The target was a bacterial S1 motif domain-containing protein.

Target sequence: MKRVEEITADIEVGKIYEGRVAKLMDFGAFVNILPGKDGLVHISQISDERVENVSDKLSEGEIVKVKVLEVDKQGRVRLSMKAANE

Starting nanobody, numbered sequentially along the chain: EVQLVESGGGVVQPGGSLRLSCAASGFTISNAAMYWYRQAAGIERELIASILTDGDIWYVDSVKGRFTISRDNSENTMYLQMNSLRAEDTGLYYCARLDGSGSNIGNIKLYWGQGTLVTVSS

All structures and binding effects described here were computed, not observed.

The first mutant was D54Y+G100L. In the starting design, which served as the current lead, D54 in CDR2 formed a salt bridge with target R78, and G100 in CDR3 grazed target R76. Predicted binding was judged far worse, and the mutant could not be placed reliably on the target. Losing the charge pair and crowding a flexible glycine position were both plausible causes.

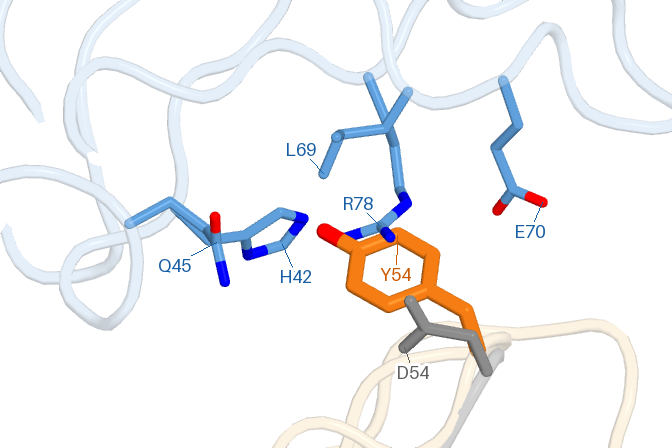
D54Y, laid onto the earlier pose near target H42, E70 and R78, with the old side chain gray, the new one orange and target residues blue. Dashes in these pictures mark polar contacts in a single prediction; only those that persist from model to model count as bonds in the text.

N31H+D99Y changed a CDR1 and a CDR3 residue, neither in steady contact with the target. The mutant was predicted to be on par with the current lead. H31 only brushed target R76 and Y99 found no lasting partner, so the added rings apparently had little to contribute.

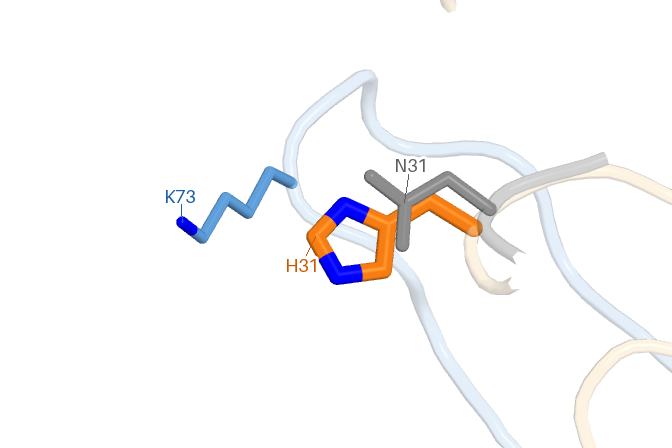
N31H beside target K73.

N31Y+G102Q altered the unengaged N31 along with G102 in CDR3, which shared a backbone hydrogen bond with target Q74. It was expected to equal the current lead in binding. Y31 lay against target K73 and its backbone bonded to target R76, while binder L98 reached target F30. However, Q102 lost the bond to Q74, and binder S103 left target D38. Gains and losses may have cancelled.

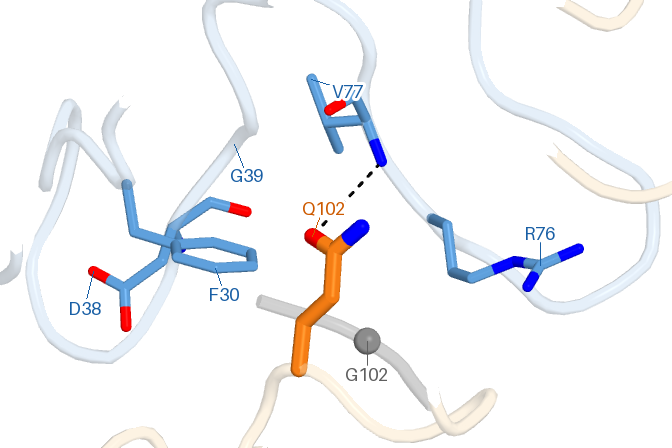
G102Q near target F30, D38 and R76, with the old binder laid onto the new pose.

Y35T+L98V shortened two side chains, in CDR1 and CDR3, that both rested against target F27. Predicted affinity fell sharply, and no dependable pose emerged. An exposed phenylalanine is best buried by nonpolar groups long enough to reach around it, and the short, branched threonine and valine probably left it partly uncovered.

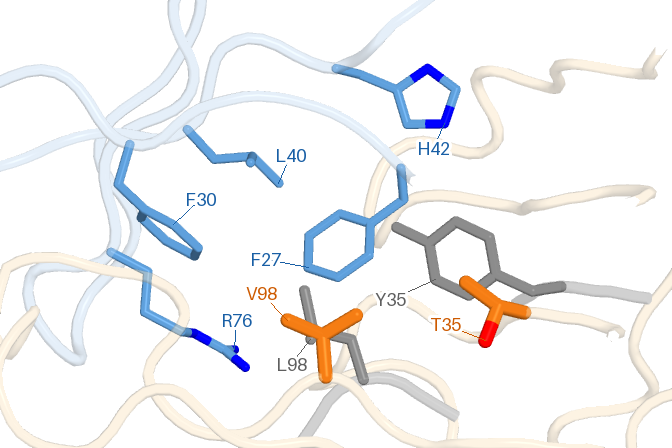
Y35T+L98V near target F27, F30 and H42.

Y35I+L98A+G102T+S103Q changed the same neighbors of target F27, plus the CDR3 residues that met target Q74 and D38. The modelled complex was likely much looser than the current lead's, and its geometry was uncertain. Keeping positions 35 and 98 nonpolar did not suffice here, which suggested that size mattered, although the other two mutations could have contributed.

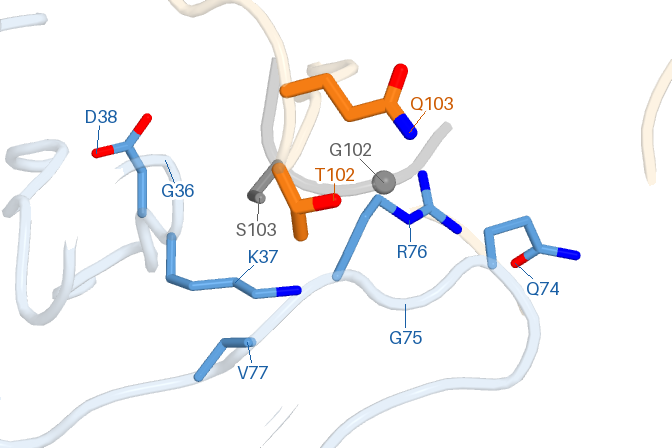
G102T+S103Q near target D38, Q74 and R76.

D54E+D56L+W58V+L98W reworked much of CDR2 and one CDR3 position. D54 had paired with target R78, D56 had hydrogen-bonded to target S44, and L98 had touched target F27. W58 had covered target I43 and S44 while bonding to the backbone of target V51. Together the mutations seemed to diminish computed affinity greatly, leaving no trustworthy pose. Leucine and valine side chains cannot form those hydrogen bonds, and tryptophan may have crowded F27, but no single cause could be isolated.

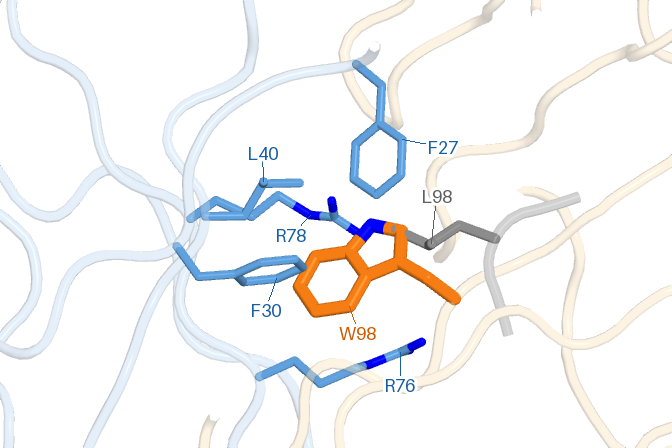
L98W among target F27, F30 and L40.

W58Q+S103H replaced that same tryptophan and the serine lying against target D38. Predicted binding was rated far below the current lead's, with no reliable placement. Glutamine can donate a hydrogen bond but lacks a broad ring to cover target I43 and S44, a likely cost to which the histidine may have added.

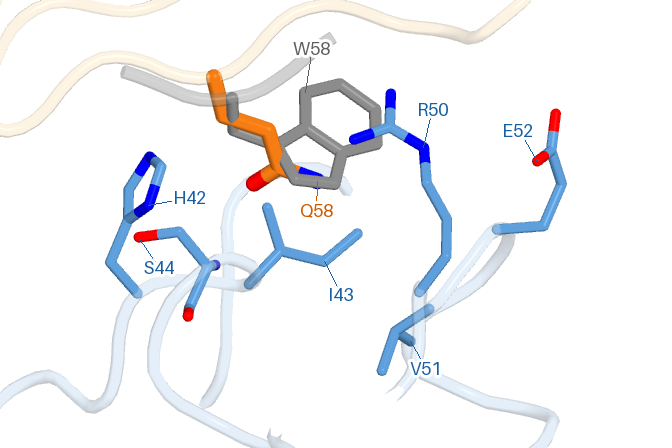
W58Q near target I43, S44 and V51.

N31I+L52I+D56S+G102H changed the unengaged N31, the CDR2 leucine against target H42, and the hydrogen-bond partners of target S44 and Q74. The prediction was for a looser binder than the current lead. Without a dependable structure, the contacts could not show which mutation was responsible.

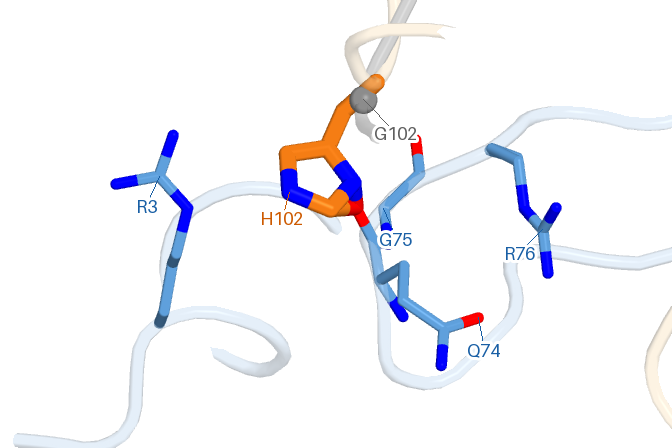
G102H near target Q74, G75 and R76.

D56S alone changed the aspartate that hydrogen-bonded to target S44. This mutant was expected to fall short of the current lead, and its pose was again uncertain. D56S could therefore have explained the previous result by itself. Serine can hydrogen-bond too, so the site probably favored aspartate's longer reach or its charge.

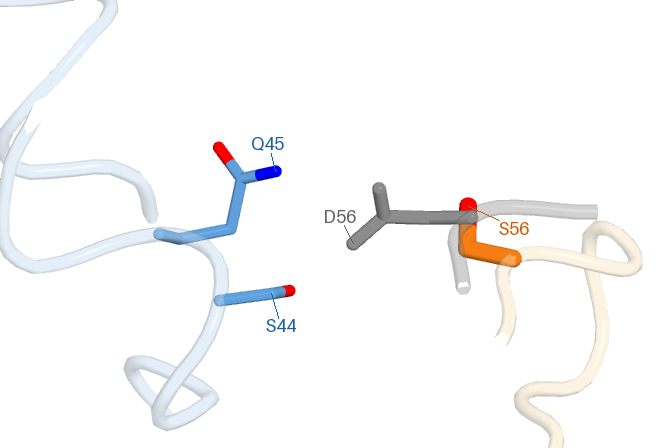
D56S beside target S44 and Q45.

W58Y+I108M exchanged the ring over target I43 and S44 and the CDR3 isoleucine touching target F30. Predicted affinity held. Y58 kept the tryptophan's contacts, including the bond to the target V51 backbone, and added target H42. M108 touched target F30 and R76, and the backbone of binder L98 bonded to R76. Unlike valine or glutamine, tyrosine offers both a ring and a donor, which probably made it an adequate substitute.

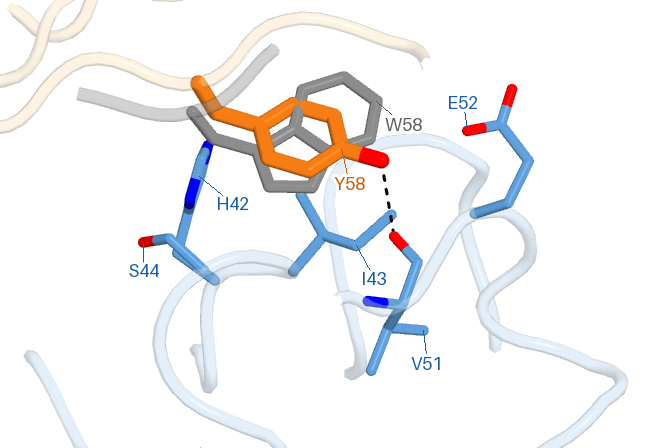
W58Y near target H42, I43, S44 and V51.

D99L removed a CDR3 charge that had no steady partner on the target. The modelled complex was likely no tighter or looser than the current lead's. L99 skimmed target R76, and binder R97 came close to that same arginine, a like-charge approach with no evident net cost.

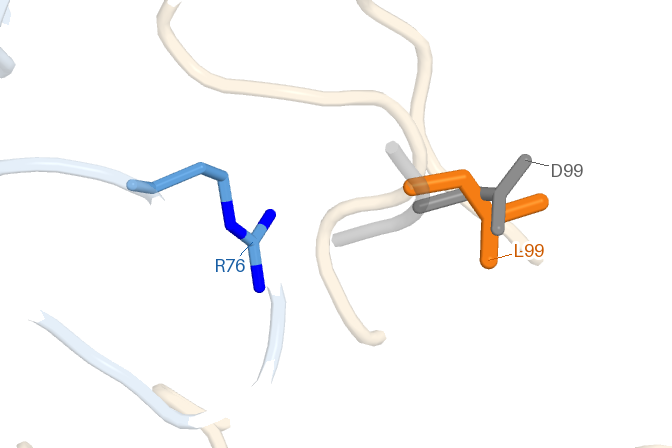
D99L beside target R76.

D99N replaced the same unpaired aspartate with its neutral amide. This seemed to leave predicted affinity intact, and N99 made only glancing contact with target R76. With tyrosine, leucine and asparagine all tolerated, position 99 appeared peripheral. The starting design remained the current lead.

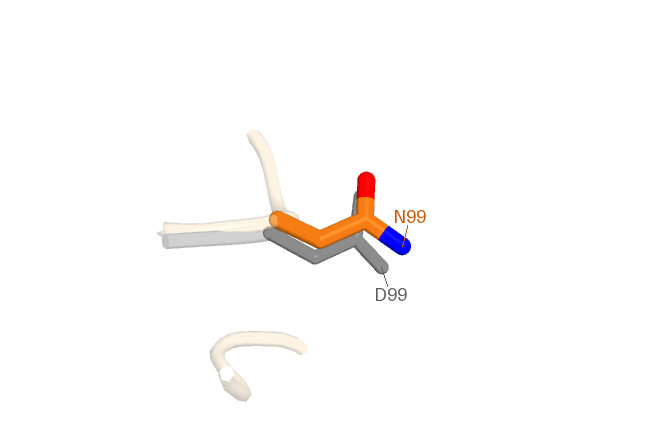
D99N, with no target residue near enough to draw.

N31D+A33D+S101W+I108M placed acids at two CDR1 positions without steady contacts, enlarged a CDR3 serine that grazed target Q74 and R76, and changed the isoleucine on target F30. Its predicted binding was judged better, and it became the current lead with all four mutations.

D31 formed a salt bridge with target K73 and backbone hydrogen bonds to target Q74 and R76. D33 paired with target R78, which also bonded to binder T53 and lost its bridge to binder D54. W101 spread across target F30, L40, R76 and R78, while M108 stayed on F30 and bonded through its backbone to target K23. Elsewhere, binder W58 gained target H42 but lost its bond to target V51, and binder D61 lost its bond to target E52. Acids suit this basic patch, and tryptophan can lie against both hydrocarbon and the flat ends of arginines. Either effect could have driven the gain, which belonged to the set as a whole.

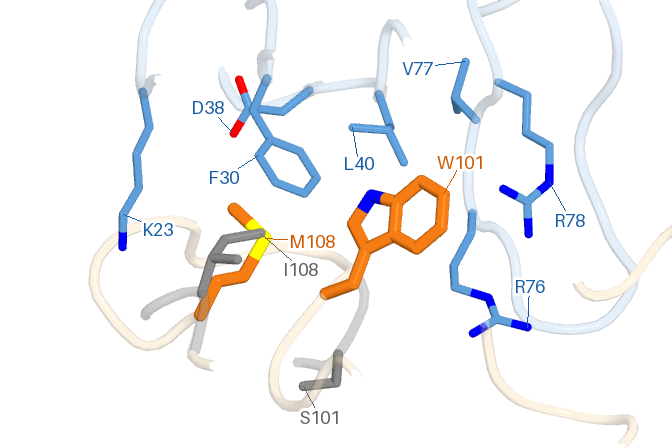
S101W+I108M near target K23, F30, L40, R76 and R78, with the old binder laid onto the new pose.

S103N changed a serine that now only brushed target G36. The mutant was predicted to bind about as well as the current lead and was not kept. N103 had no steady contact. Binder W101 gained target V77 and binder M108 gained target K23 and M25, a reminder that extra contacts need not improve a prediction.

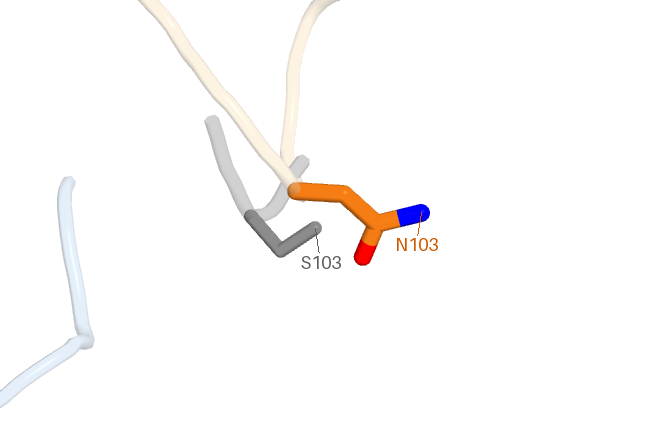
S103N, with no target residue within drawing range.

D33A+W58Y+W101S+I105L restored the original residues at 33 and 101, the partners of target R78 and the patch around target F30. It also changed the ring over target H42, I43 and S44 and the CDR3 isoleucine against target A22, K23 and D38. It was expected to fall far short of the current lead and had no reliable pose. Since W58Y had been tolerated earlier and I105L was conservative, the reversions were the likeliest causes.

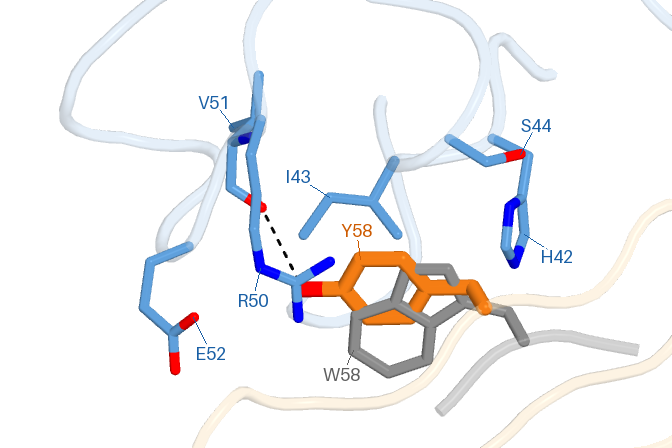
W58Y beside target H42, I43 and S44.

I105N+G106A made that isoleucine polar and added a methyl group to the next residue, which lightly touched target K23. Predicted affinity increased, and both mutations entered the current lead. N105 lay against target F30, A106 still only grazed K23, and binder L52 gained target R78. Removing a greasy side chain from beside the charged target K23 and D38 may have helped, as may stiffening the loop with alanine.

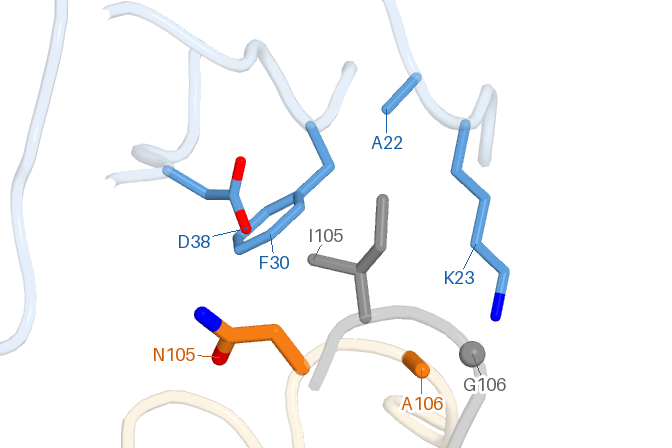
I105N+G106A near target A22, K23, F30 and D38.

D33S+W58Y+W101K+N105Y changed the acid paired with target R78, the ring over target H42 to S44, and two residues touching target F30. The modelled complex was likely looser than the current lead's. S33 lost steady contact, and K101 merely skimmed target Q74. Y58 kept its neighbors, Y105 spread over target A22, K23, F30 and D38, and polar contacts appeared elsewhere, including a renewed bridge from binder D31 to target K73. These apparently could not offset losing the R78 bridge and trading a large ring for a positive charge near the target's arginines.

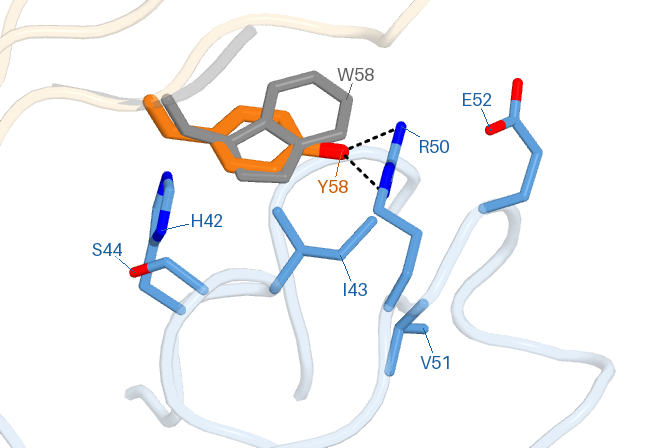
W58Y with target H42, I43, S44 and R50.

M108A trimmed the methionine that touched target F30 and bonded through its backbone to target K23. It seemed to enhance computed affinity, and the mutant became the current lead. A108 kept both interactions, binder N105 gained a hydrogen bond to the backbone of target D38, and the backbone of binder A106 bonded to K23. The smaller side chain probably let CDR3 settle more closely against the target.

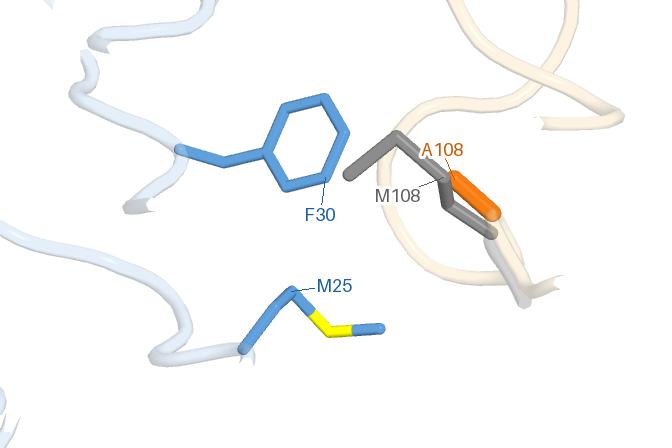
M108A beside target M25 and F30.

The best design overall thus carried N31D+A33D+S101W+I105N+G106A+I108A. It was predicted to bind far better than the starting design, and its interface was modelled with confidence.

Final sequence: EVQLVESGGGVVQPGGSLRLSCAASGFTISDADMYWYRQAAGIERELIASILTDGDIWYVDSVKGRFTISRDNSENTMYLQMNSLRAEDTGLYYCARLDGWGSNNANAKLYWGQGTLVTVSS

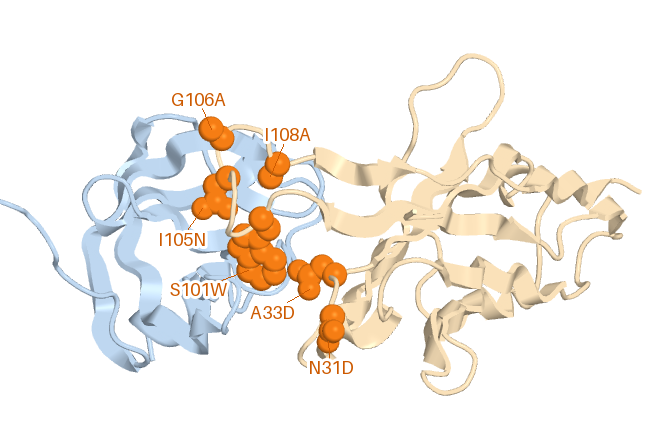
The whole final complex, with the target pale blue, the binder pale orange and side chains that differ from the start as orange spheres.

Taken together, the predictions favored a binder that covered the target's exposed hydrophobic residues and complemented the basic ones beside them. Binder Y35, L47, L98 and L110 surrounded target F27, with binder Y37 bonding to target D26. A large aromatic at binder position 101 spanned target F30, L40 and R76 to R78, while an acid at 33 and the hydrogen bond from binder T53 engaged R78. Binder D31 retained only a backbone bond to target R76, so the value of its charge was less clear. Along target H42 to S44, the predictions favored aspartate at binder position 56 and tryptophan or tyrosine at 58. Near target K23 and D38 they favored a compact loop, with asparagine at 105 and alanines at 106 and 108. Binder position 99 was permissive.

The changes to avoid were shrinking binder positions 35 and 98 together, removing the ring at 58 or 101, and giving up the acid at 56 or the one facing target R78. Only the results at 56, 99, 103 and 108 included single mutations, so the remaining preferences were inferred from combined changes and modelled contacts.